The target is bacteriohemerythrin from Solidesulfovibrio, a member of a family of non-heme di-iron proteins.

Target sequence: MALLAWSDRLSVNIAEIDNQHHKLVDMVNELHDAMKSGKAETVLMRIVKELKQYAATHFALEEKYMKGNNYPEYQIHKTEHDKFVAKVVQVESDCNKGKCAMSMDILSFLSGWLVNHIKGTDKKYGPFLNNCGIH

The site combines the target's N-terminal segment (M1 to L10) with helical surfaces spanning V25 to K36 and M104 to K119. It is largely nonpolar, with several serines and basic side chains. The starting design, a 68-residue minibinder, meets it with its first two helices and the loop between them.

Starting sequence: RHRLRAFEKFADYMLEWALDADSREEAYRQIRFALDFMVLNMRREGFSDEEIRAFVDTVRAKADQLLQ

Structure prediction before any mutation:
């Protein structure tokens, strides 16, 4: 069983975005599994780096769709993307300095952001972009 | 000592995620799985059995209210 179990109810009706959301969920679930088994310290840096790189790719696609179709809340949405990237970069920096230990604070931050992103901010653009022909 | 607030926030996120489960039964299974994980980590962080029981009761009450 996964911590963040996927359901088709999470779809934004854009296939490539749904696939990317699923991969982000898998990364957070992997971190949870490592914490549960007491092995988080061995994988934390790798998962944070992968999450940073994959989230940047995912945000670029979302921003391309939103900006290319004049989505009215694009700037608000991009600001949330930029805030997340800044926080992940901070966590990565701490890990590079040997100051990184896996904690409920880190997992809660990552899980909470992902929940709000998938169920909140991205759900808002789904109907708009679908009406522009993006699926 | 670690803050109970991180566990409280995490629980609220897990409850929010469970609202989109395929069924009420699946939602409760997800919440139980998350609670077992949180209890494990609360023990590792030195919370007493009484503190853990109170937290679990609070989360279960929230789940019952949300999944009615």
């Amino acid at each position: 069983m996964a911590l963040l179990a996927w359901s088709d109810r999470l779809s934004v009706n854009i296939a490539e975005i749904d696939n990317q959301h699923h991969k982000l969920v898998d990364m957070v679930n992997e971190l949870h599994d490592a914490m549960k088994s007491g092995k988080a310290e061995t994988v934390l840096m790798r998962i944070v780096k992968e999450l940073k790189q994959y989230a940047a790719t995912h945000f670029a696609l979302e921003e391309k769709y939103m900006k290319g179709n004049n989505y009215p809340e694009y700037q608000i949405h991009k600001t949330e993307h930029d805030k997340f990237v800044a926080k992940v970069v901070q966590v990565e920096s701490d890990c590079n300095k040997g100051k990184c230990a896996m904690s409920m604070d880190i997992l809660s931050f990552l899980s909470g952001w992902l929940v709000n992103h998938i169920k909140g901010t991205d759900k808002k653009y789904g109907p708009f972009l679908n009406n522009c022909g993006i699926h | 000592r670690h803050r109970l607030r991180a566990f409280e926030k995490f629980a609220d996120y897990m409850l929010e995620w469970a609202l989109d489960a395929d069924s009420r039964e699946e939602a409760y299974r997800q919440i139980r799985f998350a609670l077992d994980f949180m209890v494990l980590n609360m023990r590792r962080e030195g919370f007493s059995d009484e503190e853990i029981r109170a937290f679990v009761d609070t989360v279960r009450a929230k789940a019952d209210q949300l999944l009615q």

All structures and outcomes described here are computed, and none rests on a binding measurement. Below, residues belong to the binder unless assigned to the target.

## Candidate 1

Once A6->N, W17->M and A34->L are introduced, the binder is predicted to bind much more loosely. No reliable binding mode emerges. Originally, A6 rests against target M104 and D105, A34 grazes target L3, and W17 sits among target L4, A5, L10, V25, V115 and I118. Losing that large ring is a plausible cause, though no edit is isolated.

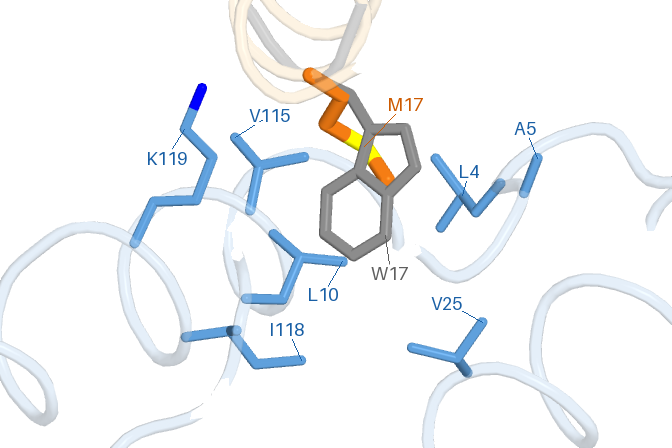
W17->M laid onto the earlier pose, with the old side chain gray, the new one orange, and target residues including L4, L10 and V115 blue. In every panel, a dashed line is a polar contact in that particular model; a bond that most other predictions lack is treated as absent in the text.

## Candidate 2

The binder bearing F7->Y is expected to engage the target about as tightly as the running best, still the starting design. Either ring on helix 1 lies against target M104, so the hydroxyl appears merely tolerated. A new hydrogen bond from the F10 backbone to target S108 brings no evident benefit.

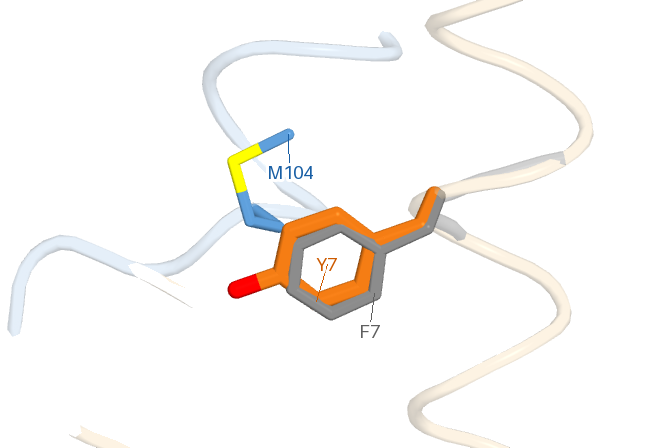
F7->Y beside target M104.

## Candidate 3

With F10->W, predicted affinity falls. The larger ring keeps contact with target L3, M104, L107 and S108 and hydrogen-bonds to target S111, but A6 parts from target M104 and D105. The added bulk may lift that end of helix 1.

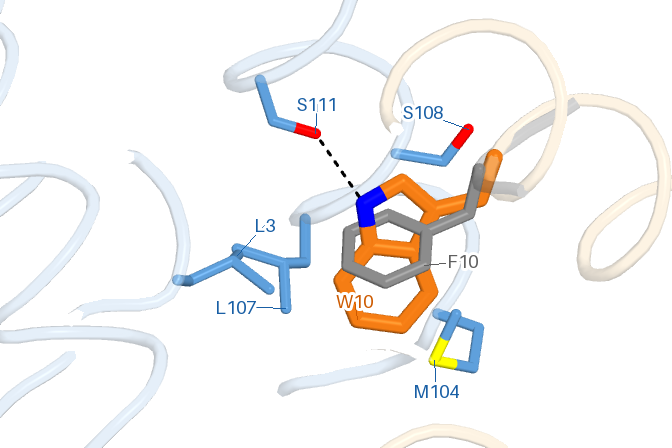
F10->W among target L3, M104, L107, S108 and S111.

## Candidate 4

In the variant with F10->W and R44->M, the binder's modelled hold is essentially unchanged. W10 again bonds to target S111 but leaves target L3, and A6 again disengages. On helix 2, M44 gives up the arginine's hydrogen bonds to the backbone of target M35 and K36. Comparison with candidate 3 suggests that R44->M offsets the tryptophan's cost, but the contacts do not show how.

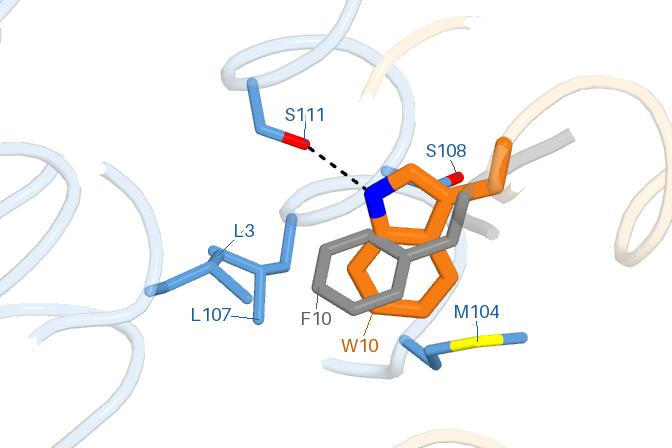
F10->W with target L3, M104, L107, S108 and S111.

## Candidate 5

Once E26->D is made, the binder is predicted to bind about as before. E26, on helix 2, only brushes target M1, and the shorter aspartate has no lasting contact, consistent with a peripheral position.

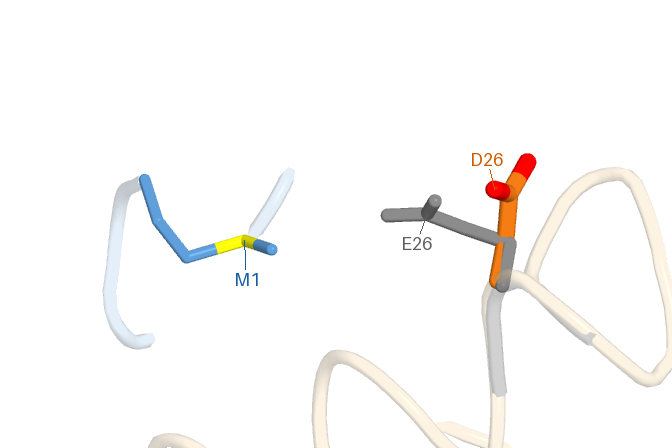
E26->D near target M1.

## Candidate 6

The binder bearing Y13->L and R44->Y is expected to engage the target far less tightly than the running best. Y13 had covered target G112, and R44 had bonded to the target backbone. The variant cannot be placed reliably, leaving each edit's share unknown.

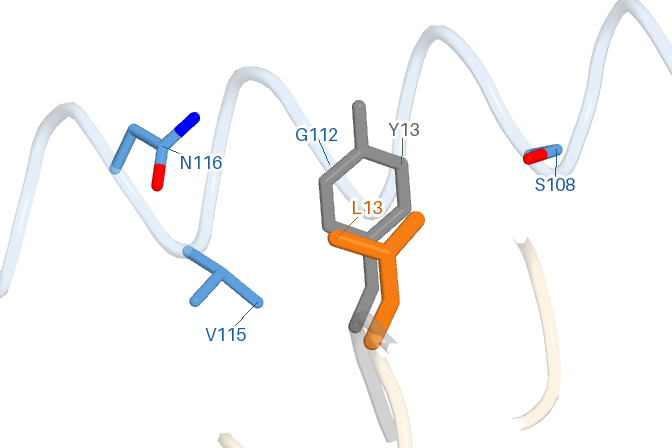
Y13->L near target S108, G112, V115 and N116.

## Candidate 7

With M14->Y, F33->V and R44->Y, computed affinity falls steeply. Y14 adds a hydrogen bond to the backbone of target L3, while Y44 finds no stable partner. On helix 2, F33 had spanned target M1, A2, L3 and H32, whereas valine reaches only target M1. That lost coverage may contribute.

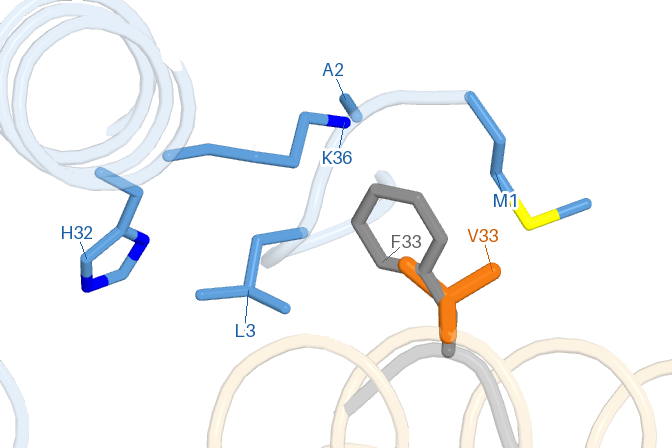
F33->V with target M1, A2, L3, H32 and K36.

## Candidate 8

In the variant with F10->N, Y13->A and W17->M, the predicted hold is far weaker. No dependable complex forms in the model. Together, these edits strip helix 1 of aromatic rings that covered target L107, G112 and V115, probably removing too much nonpolar surface.

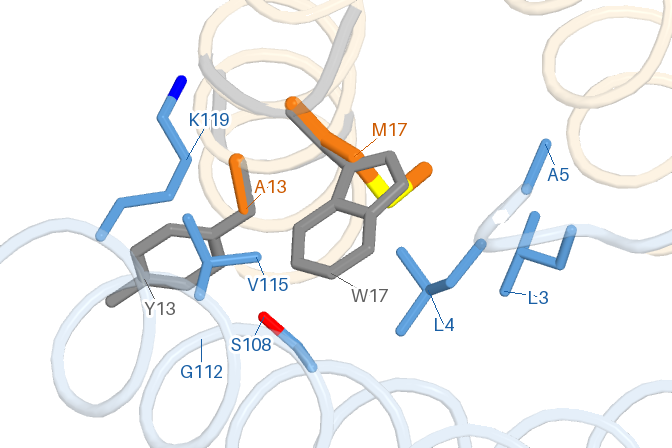
W17->M and Y13->A laid onto the earlier pose, near target L4, G112 and V115.

## Candidate 9

Once W17->Q is introduced, the binder is predicted to bind much more loosely. This edit alone leaves the binding mode unresolved. Glutamine could in principle mimic the indole's hydrogen bond to the backbone of target A5, but is presumably too small and polar for the surrounding hydrophobic pocket.

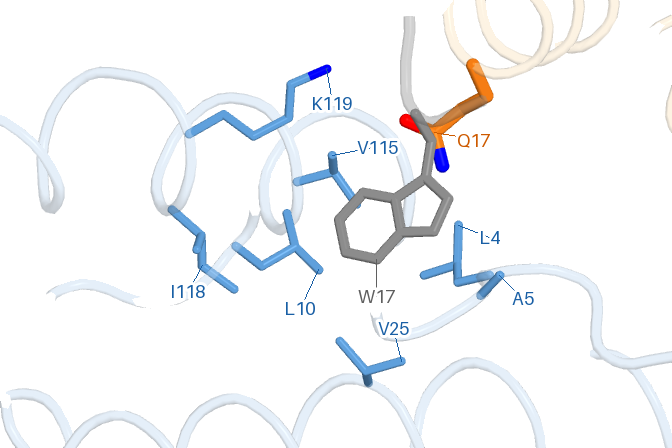
W17->Q among target L4, A5, L10, V25, V115 and I118.

## Candidate 10

The binder bearing K9->E and N41->Q is expected to engage the target more tightly than the running best. The contacts offer no explanation: position 9 still skims target S108, and position 41, on helix 2, still meets target M104. Altered charge or glutamine's greater helix propensity might help. Both edits are carried forward as the new running best.

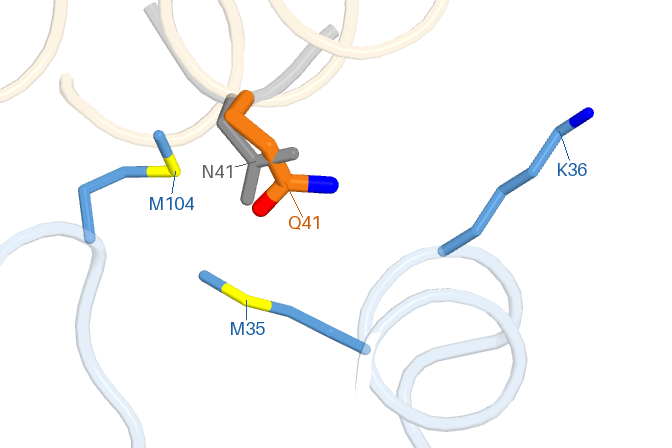
N41->Q near target M35, K36 and M104.

## Candidate 11

With W17->L, predicted affinity drops sharply. Leucine only grazes target L4 and V115, and its side chain cannot hydrogen-bond. F10, M14 and E16 also lose contact with target S111, L4 and V115, respectively. Hydrophobicity alone seems insufficient for this pocket.

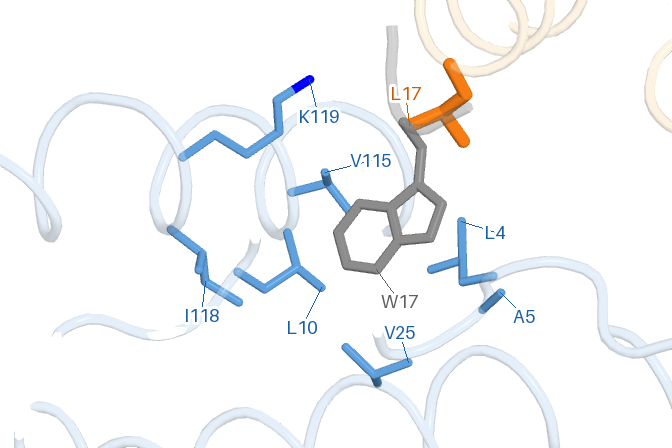
W17->L among target L4, A5, L10, V25, V115 and I118.

## Candidate 12

In the variant with E9->A, A21->K and L40->Y, the modelled hold is much weaker. K21 in the loop and Y40 on helix 2 gain hydrogen bonds to the backbone of target A5 and K36, respectively, and D22 pairs with target R9. However, E16 loses its salt bridge to target K119, and W17 its contact with target I118. The new polar contacts may come at the expense of how helix 1 sits.

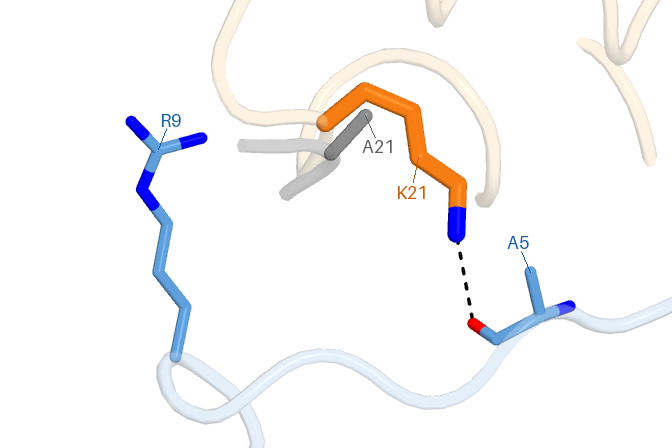
A21->K beside target A5 and R9.

## Candidate 13

Once F7->Y and W17->L are combined, the binder is predicted to bind more loosely. Y7 stays against target M104, while L17 again scarcely reaches target L4 and V115. The decline is milder than with W17->L alone, a difference the contacts leave unexplained.

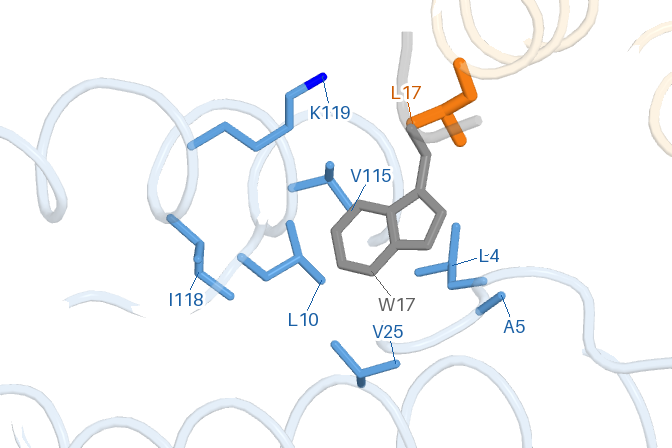
W17->L with target L4, L10, V25, V115 and I118.

## Candidate 14

The binder bearing A6->P, Y13->N and M14->I is expected to engage the target more tightly than the running best. P6 retains contact with target M104 and D105, and I14 keeps target L3 but releases target L4. N13 still touches target G112 and now hydrogen-bonds to target S111 and the backbone of target S108. E9 and the F10 backbone also bond to target S108. A small amide plausibly suits this serine-lined surface, although no edit can be credited alone. All three join the running best.

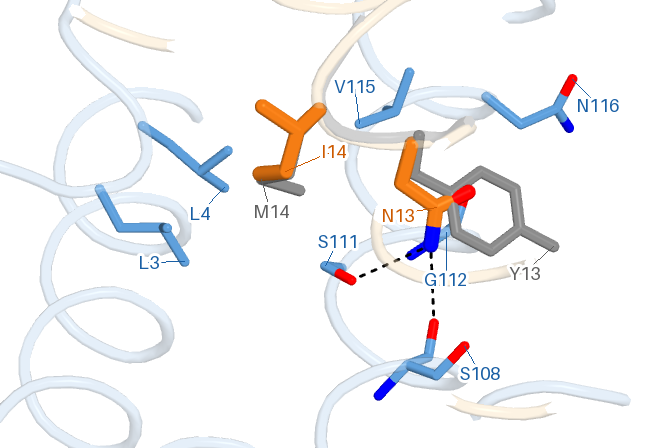
Y13->N and M14->I near target L3, L4, S108, S111 and G112.

## Candidate 15

With E16->D, computed affinity stays roughly where it was. Aspartate no longer lies against target K119, but keeps the salt bridge and backbone hydrogen bond to it and still touches target V115. Charge may matter more than length here. The running best retains E16.

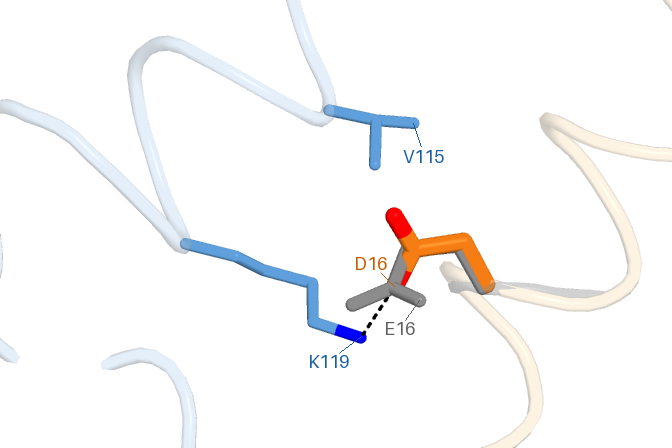
E16->D beside target V115 and K119.

## Candidate 16

In the variant with W17->L and D20->E, the predicted hold is far weaker. L17 contacts only target V115. E20 forms salt bridges with target R9 and K119, but loses the aspartate's contacts with target S7 and L10. The hydrogen bonds from E9 to target S108 and from N13 to target S111 also disappear. Given candidate 11, the underfilled pocket is probably a major cause.

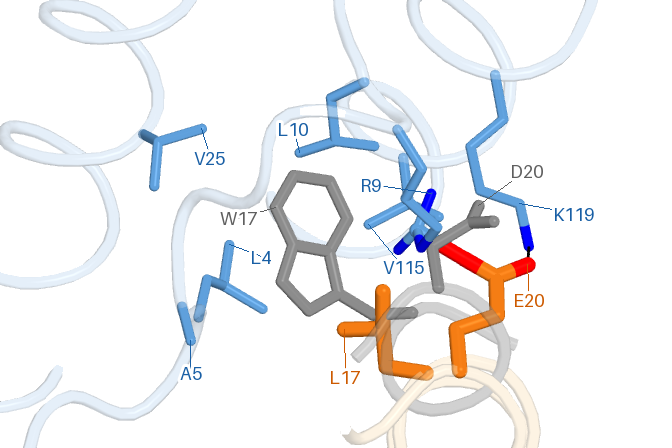
W17->L and D20->E with target L4, R9, L10, V115 and K119.

## Candidate 17

Once Q41->M is made, the binder is predicted to bind more tightly. Both side chains lie against target M104, so no new partner accounts for the gain. Methionine has similar reach without the polar amide and may better match this nonpolar neighbour. The edit is kept.

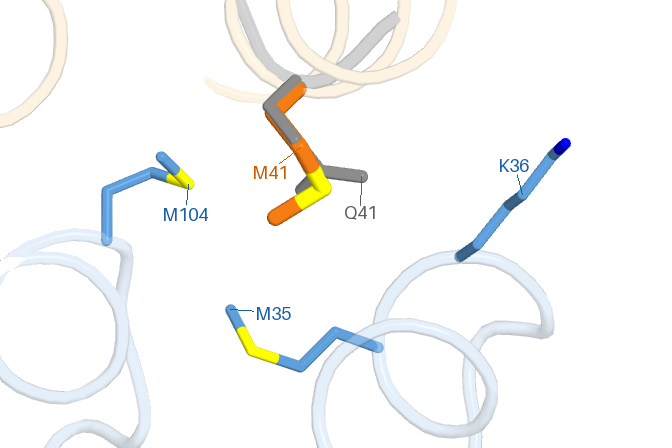
Q41->M near target M35, K36 and M104.

## The resulting design

Candidate 17 is the best overall. It differs from the start by A6->P, K9->E, Y13->N, M14->I and N41->M, and is predicted to bind far more tightly.

Final sequence: RHRLRPFEEFADNILEWALDADSREEAYRQIRFALDFMVLMMRREGFSDEEIRAFVDTVRAKADQLLQ

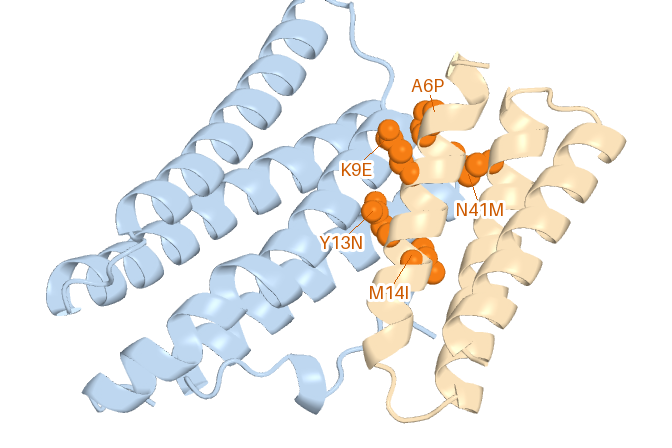
The final complex, with the target pale blue, the binder pale orange, and side chains that differ from the start as orange spheres.

The predictions favor an aromatic core. The clearest requirement is tryptophan at position 17, which occupies the pocket of target L4, L10, V25, V115 and I118 and bonds to the backbone of target A5. Phenylalanine is preferred to tryptophan at position 10. F33 and F37 cover the surface around target H32, although F33 is edited only in combination and F37 is untested. Methionine is favored over glutamine at position 41, against target M104.

Around this core, the favored design places E9 and N13 by target S108 and S111, with nonpolar P6 and I14 nearby, each supported only as part of a group. Acidic residues at positions 16 and 20 pair with target K119, and positions 7, 16 and 26 tolerate conservative edits. The predictions argue against smaller side chains at position 17, against removing several interface rings together, and against pursuing extra polar contacts at the rim when core contacts are lost in exchange.